Mutating a minibinder against a beta-lactamase hydrolase domain-containing protein

The target is a beta-lactamase hydrolase domain-containing protein from Aliiroseovarius sp., possibly just one domain of it.

Target sequence: MIPGLEDVDVKALDDRVTVAGQIRPDHVPAIAAAGFACVMMNRPEHEEYGQPDWGAIITACEAAGIEARYAPMSDRASALQAVDLFRMALSEVDGPIFAFCRSGARCEILYQAALG

Starting binder: NELEKLFKKLSPKKQKMVKEMIKVMKEEKKEYKKAKKEAKAGKVSAELPEIILKDMALFLFIFFKFLEMGED

Here is the predicted structure of the unmutated complex.
């Protein structure tokens, strides 16, 4: 349980990658305090009505001193791109990655594909 | 028996990938069933089950794409 993320479904896959369901900008300070170097969004913007704005999450990440990366998966083409973007993040980010989508499932599948 | 033989031919890395992807697929199936029930009850959007089903189809696409690419 990460303090401040009690209302988010969070799952550590290993020491590099934690996956989660949808976050809000006000969750980002807790993600940063837990030691994550990067927040990655694996769902497209505007997927559901009322979905938090990615721009607001980016702003919160900038204020907290952590990277924000956008790697959405919503069709076959974007899925292949998202695997590549996940691999880039694993190579480029120095530290653990907090990846989120609607439920965390897309994030987990993308990570497993990135490792293959 | 035949499925088990095919699985054992995969590298240890690919075997781990298959196991983890199956776990995620099982969890998404549970989420799909829950979403259908709740959408019928008016508790969540009628579109939520469709979003989950679309994701499951994409997971299968990724599964075959990256499993087939492997050294198996």
């Amino acid at each position: 349980m990460i303090p401040g993320l009690e209302d988010v479904d969070v799952k550590a896959l290993d020491d590099r990658v934690t996956v989660a369901g949808q976050i809000r900008p006000d969750h980002v300070p807790a993600i940063a305090a837990a030691g994550f170097a990067c927040v990655m969004m694996n769902r497209p913007e505007h997927e559901e009505y009322g979905q938090p704005d990615w721009g607001a999450i980016i702003t919160a990440c900038e204020a907290a001193g952590i990277e924000a990366r956008y790697a959405p998966m919503s069709d076959r083409a974007s899925a292949l791109q998202a695997v590549d973007l996940f691999r880039m993040a694993l190579s480029e980010v120095d530290g653990p990655i907090f990846a989120f989508c609607r439920s965390g499932a897309r994030c987990e599948i993308l990570y497993q594909a990135a490792l293959g | 028996n035949e499925l088990e033989k095919l699985f054992k031919k995969l590298s240890p890395k690919k075997q781990k990938m298959v196991k983890e992807m199956i776990k995620v697929m099982k969890e998404e199936k549970k989420e799909y069933k829950k979403a259908k029930k709740e959408a019928k009850a008016g508790k969540v959007s009628a579109e939520l089950p469709e979003i989950i089903l679309k994701d499951m189809a994409l997971f299968l696409f990724i599964f075959f794409k990256f499993l087939e690419m492997g050294e198996d």

All the structures and binding effects here come from computation, and none has been measured.

Design 1. The predicted consequence of F7→Y is that binding stays about the same as in the reference, meaning the best design so far, which for now is the starting binder. Position 7 is in the binder's first helix, and neither ring keeps up a contact with the target, so the added hydroxyl has no obvious partner there. F7 stays.

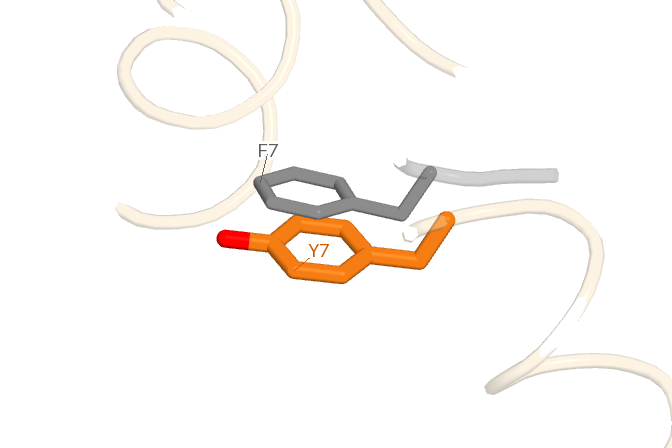
F7→Y, with no target residue near enough to draw; in the close-ups the old side chain is gray, the new one orange and target residues blue. The close-ups each come from a single predicted structure, whose polar contacts are dashed; the text counts only contacts that most of the models share.

Design 2. The I62→M variant is predicted to be a weaker binder than the reference. I62, on the binder's third helix, sits against a hydrophobic patch made of target M73, A79 and I109. Methionine is also hydrophobic, but longer, unbranched and more flexible, so it may fit less snugly. The mutant cannot be placed reliably on the target, which leaves its contacts unknown. I62 is kept.

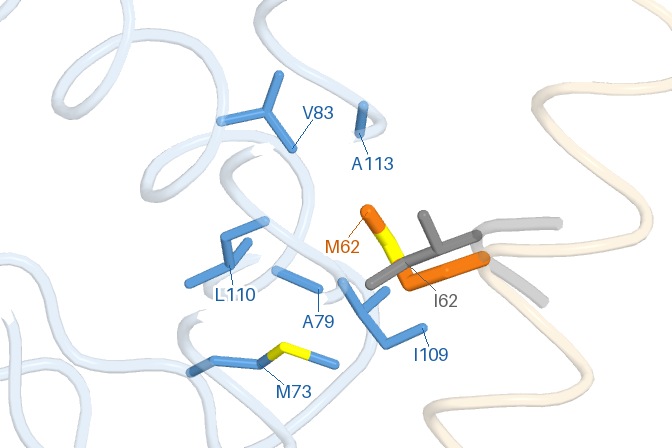
I62→M with target M73, A79, V83, I109, L110 and A113.

Design 3. With L48→M installed, the binder is expected to prove inferior. L48, on helix 3, lies against target R102. An arginine offers a hydrocarbon stem and a flat face as well as a charge, and a compact leucine may cover these better than a mobile methionine does. That is only an inference, since the mutant's position on the target is uncertain. L48 is kept.

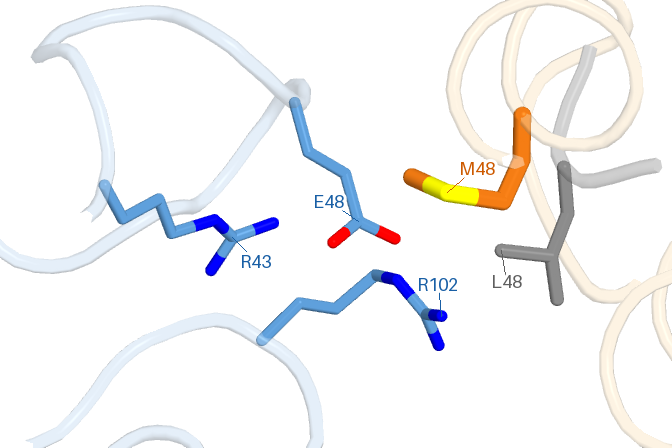
L48→M beside target R43, E48 and R102.

Design 4. M17→I leaves the modelled hold on the target looser than that of the reference. M17, on the binder's second helix, only grazes target Q112 and G116. The isoleucine variant gives no dependable binding geometry, and such faint original contacts do not explain the drop. The starting binder remains the reference.

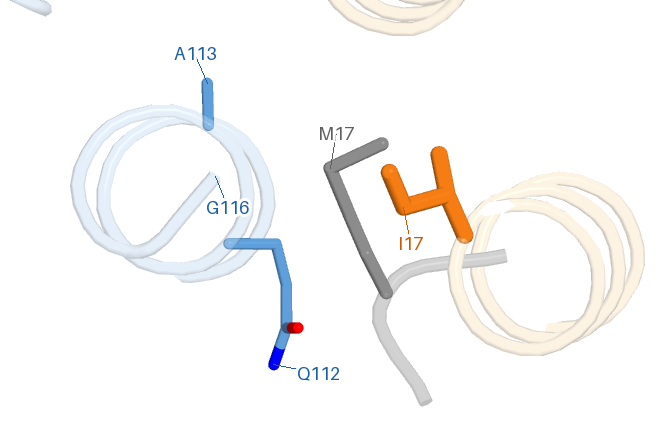
M17→I near target Q112, A113 and G116.

Design 5. The K65→E variant should, by prediction, bind more tightly than the reference. Both side chains rest against target L80 from helix 3, so the charge reverses while the local contact persists. Elsewhere, binder M21 gains contact with target Q112 and A113, and binder E28 loses its salt bridge to target R102. Removing a positive charge may let the helices settle more favorably, though the L80 contact itself offers no explanation. K65→E is carried forward.

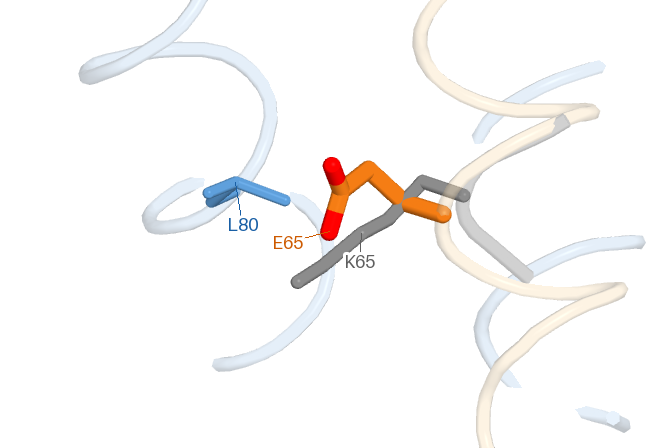
K65→E next to target L80.

Design 6. Here E28→T raises predicted binding. E28, on helix 2, hydrogen-bonds to target S103 and leans on A105, whereas the shorter threonine merely brushes A105. Meanwhile binder E31, a helical turn away, forms a salt bridge with target R102. Plausibly, taking out one acid lets its neighbor pair with the arginine, and this is worth more than the lost hydrogen bond. The reference becomes E28→T/K65→E.

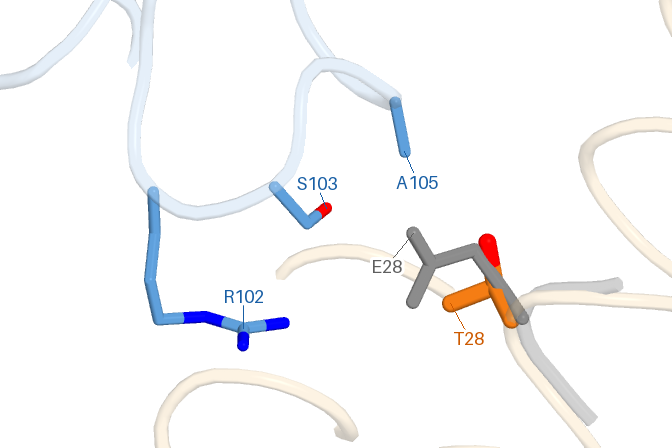
E28→T with target R102, S103 and A105.

Design 7. The computed consequence of M17→I, now on the E28→T/K65→E background, is stronger binding. In this reference M17 contacts target Q112, and isoleucine keeps that contact while adding L115, a good hydrophobic partner. Binder F66 also shifts from target V83 and A113 to G116. The same mutation fared worse in design 4, so its value seems to depend on how the rest of the binder is seated. It is carried forward, making the reference M17→I/E28→T/K65→E.

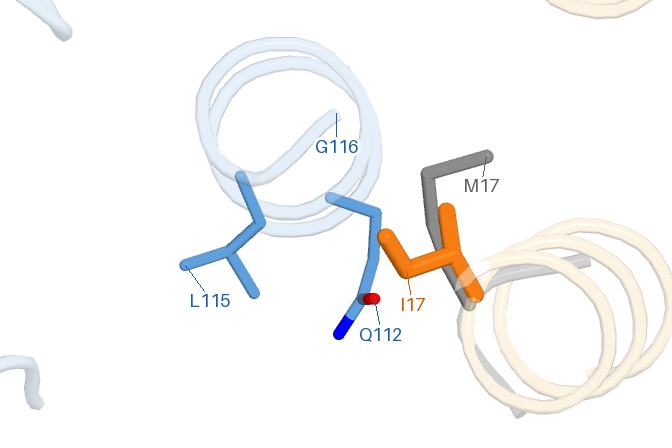
M17→I alongside target Q112, L115 and G116.

Design 8. The V24→I variant is about level with the reference in predicted binding. V24, on helix 2, meets target A105, E108 and I109. Isoleucine keeps E108 and I109 but gives up A105, and binder E20 is no longer close to the like-charged target E108. The site apparently has room for either branched side chain, with no net reward for the extra carbon. V24 stays.

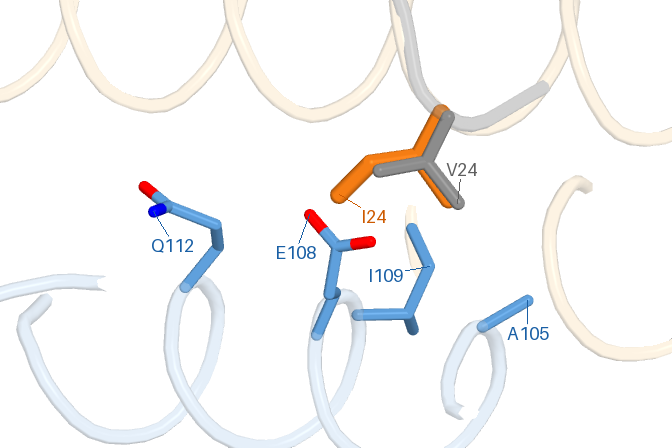
V24→I with target A105, E108, I109 and Q112.

Design 9. With I62→V installed, the model gives an inferior binder. Valine keeps the branching of isoleucine and still reaches target I109, but loses M73 and A79. Along helix 3, binder I51, I52 and K54 also lose their packing against target E47, R102 and S74, respectively. A new salt bridge from binder D55 to target R102 and firmer contact between binder E65 and target L80 do not make up for this. Valine probably underfills the patch, and I62 is kept.

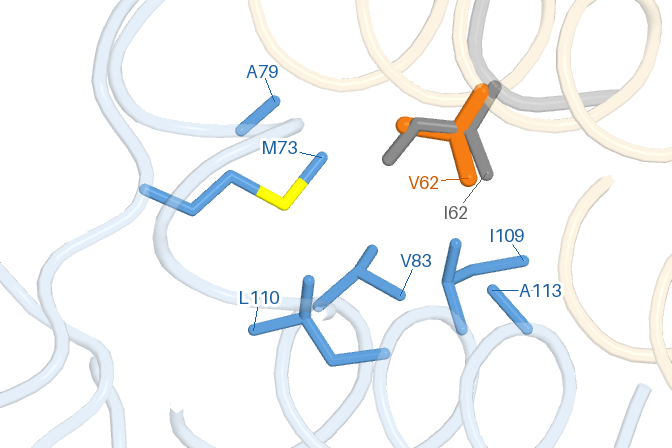
I62→V facing target M73, A79, V83, I109, L110 and A113.

Design 10. E20→K leaves the predicted grip on the target much as it was. E20, on helix 2, rests against target Q112 and lies near the like-charged E108. Lysine keeps the Q112 contact and removes the apparent repulsion, but forms no salt bridge in its place. Perhaps water screens these charges well enough that there is little to fix. E20 stays.

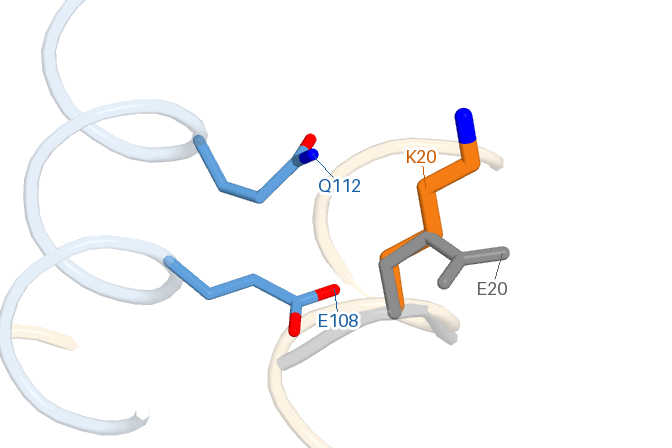
E20→K near target E108 and Q112.

Design 11. The E31→F variant is expected to bind far less tightly than the reference. The salt bridge from this helix 2 position to target R102 disappears, and the phenyl ring finds no lasting contact to replace it. Binder I52 loses its contact with R102 as well. A bulky, nonpolar ring here may disturb the way the binder surrounds the arginine, so the cost need not come from the salt bridge alone. E31 is kept.

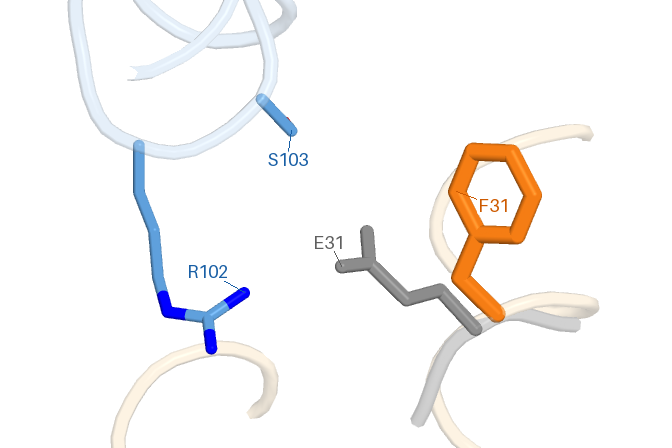
E31→F beside target R102 and S103.

Design 12. Here I52→E lowers computed binding sharply. I52, on helix 3, lies against target R102. Glutamate might look like a natural partner for an arginine, but it removes a hydrophobic surface and adds an acid close to binder D55, in a region that also holds target E47. Lost packing and crowded negative charge are both plausible causes, though the modelled complex is too uncertain to tell. I52 is kept.

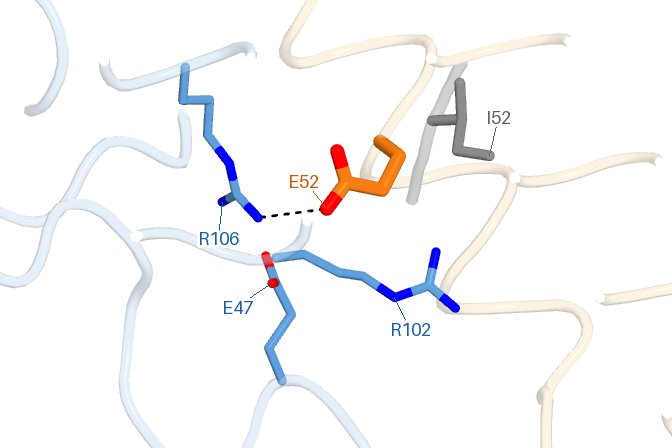
I52→E with target E47, R102 and R106.

Design 13. The predicted consequence of F59→M is weakened binding. From helix 3, the F59 ring spans target M73, A105, R106 and I109, while methionine holds only A105 and I109. Binder L48 and I52 also come away from target R102, and binder I51 from target E47. Binder D55 gains a salt bridge to R102 but ends up near the like-charged E47. The broad, rigid ring seems both to fill its site and to help seat the helix. F59 is kept.

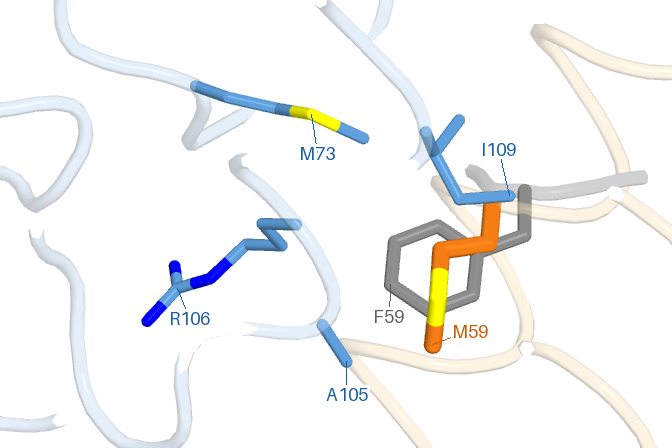
F59→M among target M73, A105, R106 and I109.

Design 14. The E2→K variant is essentially no different from the reference in modelled binding. Position 2 is at the start of helix 1, and neither residue engages the target consistently. Even a full charge reversal appears to matter little away from the interface, and E2 stays.

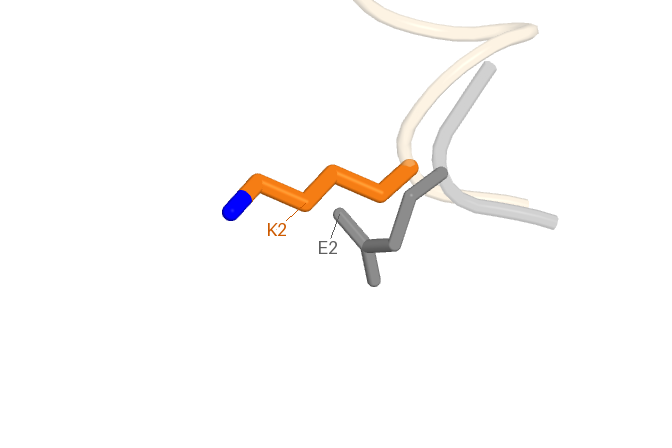
E2→K, with no target residue close enough to show.

Design 15. With L58→H installed, the binder is predicted to be far inferior. L58, on helix 3, nestles along target M73, S74 and D75, in a loop, and R76, in the helix that follows. Histidine is flat and polar, so it probably matches this surface poorly and costs more to shield from water. No trustworthy arrangement of the complex emerges to check that idea against. L58 is kept.

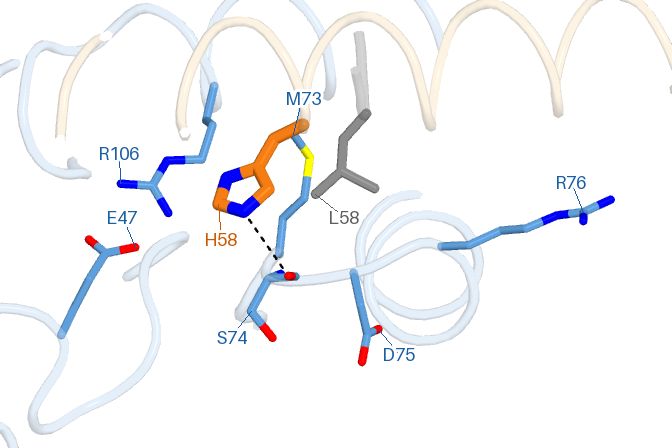
L58→H with target E47, M73, S74, D75, R76 and R106.

Design 16. L3→I leaves the computed hold on the target roughly unchanged. This swaps one hydrophobic isomer for another in helix 1, and neither makes a persistent contact with the target. The result fits the other mutations in this helix, and L3 stays.

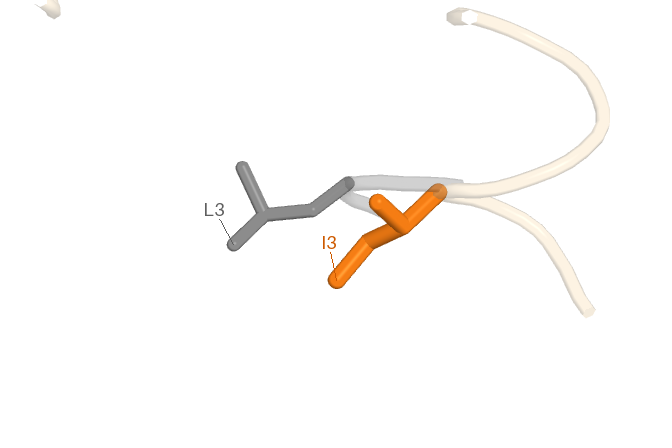
L3→I, with no target residue within drawing range.

Design 17. The I62→M variant, this time built on M17→I/E28→T/K65→E, should bind less tightly than the reference according to the model. Methionine reaches target A79 and I109 but misses M73. Binder K54 also loses its packing against target S74, and binder D55 comes near the like-charged target E47. Taken with designs 2 and 9, this suggests that the patch needs both the size and the shape of isoleucine, which is kept.

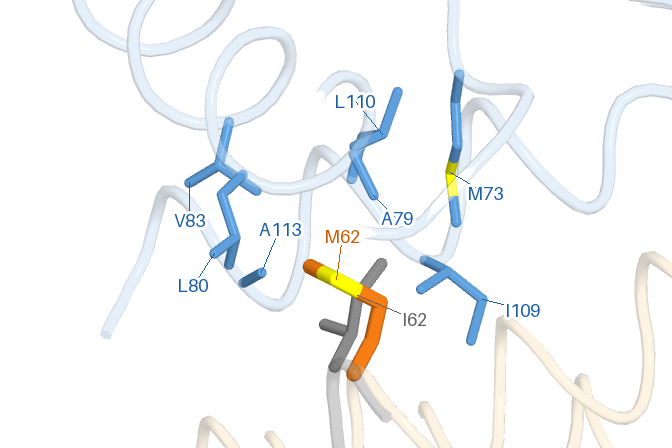
I62→M against target M73, A79, L80, V83, I109, L110 and A113.

Design 18. Here E65→Q keeps predicted binding steady. In this reference E65 only skims target L80, and glutamine does the same. Since the neutral amide serves about as well as the acid, the gain in design 5 may owe more to losing lysine than to acquiring a negative charge. E65 stays.

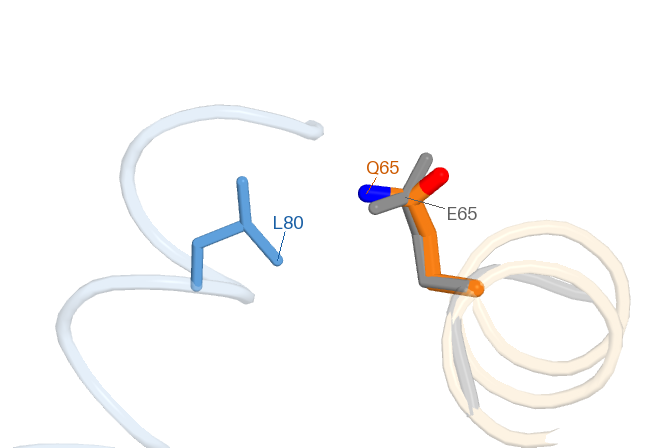
E65→Q next to target L80.

Design 19. The expected consequence of E31→D is that binding is about preserved. The shorter aspartate loses the salt bridge to target R102 and makes no other regular contact with the target. That bridge therefore looks dispensable, and it is unlikely to be the whole explanation for design 6. It also suggests that phenylalanine's trouble in design 11 lies in its bulk or in the loss of a polar, acidic group. E31 stays.

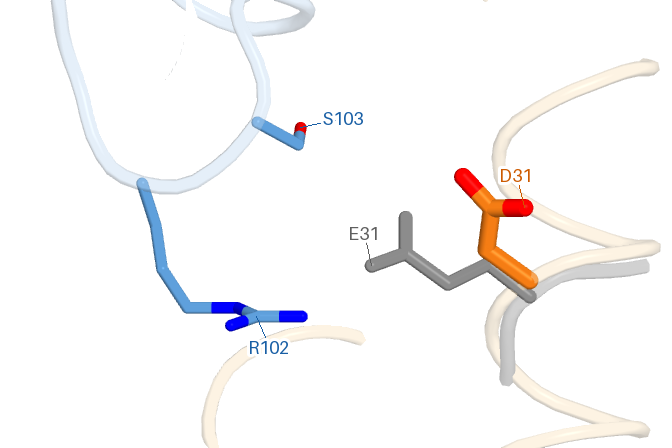
E31→D beside target R102 and S103.

The best design overall is design 7, M17→I/E28→T/K65→E. It is predicted to bind far better than the starting binder, and its interface is modelled with confidence.

Final binder: NELEKLFKKLSPKKQKIVKEMIKVMKETKKEYKKAKKEAKAGKVSAELPEIILKDMALFLFIFFEFLEMGED

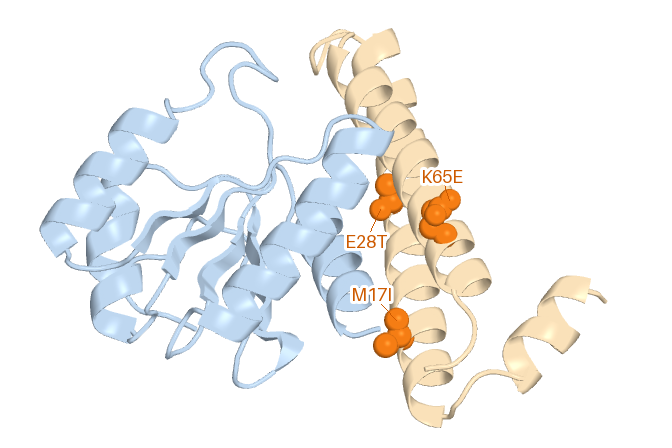
The whole final complex, with the target in pale blue, the binder in pale orange and the side chains that differ from the start as orange spheres.

So what does this target want? The predictions favor closely fitted hydrophobic side chains along binder helix 3. That means leucine at 58 against target M73 to R76, phenylalanine at 59 across target M73, A105, R106 and I109, and isoleucine at 62 on target M73, A79 and I109. Even the charged target R102 is best met, among the options tried, by binder L48 and I52. Binder D55 pairs with target R106 and binder F61 contacts target R76 and L80, although neither position is tested by mutation.

On helix 2, the predictions favor isoleucine at 17 against target Q112 and L115, but only once E28→T/K65→E is in place. They accept valine or isoleucine at 24, prefer threonine to glutamate at 28, and allow either acid at 31. Back on helix 3, glutamate or glutamine suits position 65. The sign of the charge at 20 and the mutations tried in helix 1 make little difference.

The changes to avoid, by these predictions, are methionine at 48, 59 or 62, valine at 62, a return to lysine at 65, and above all phenylalanine at 31, glutamate at 52 or histidine at 58. On this surface, keeping the nonpolar fit appears to count for more than perfecting any single charge pair.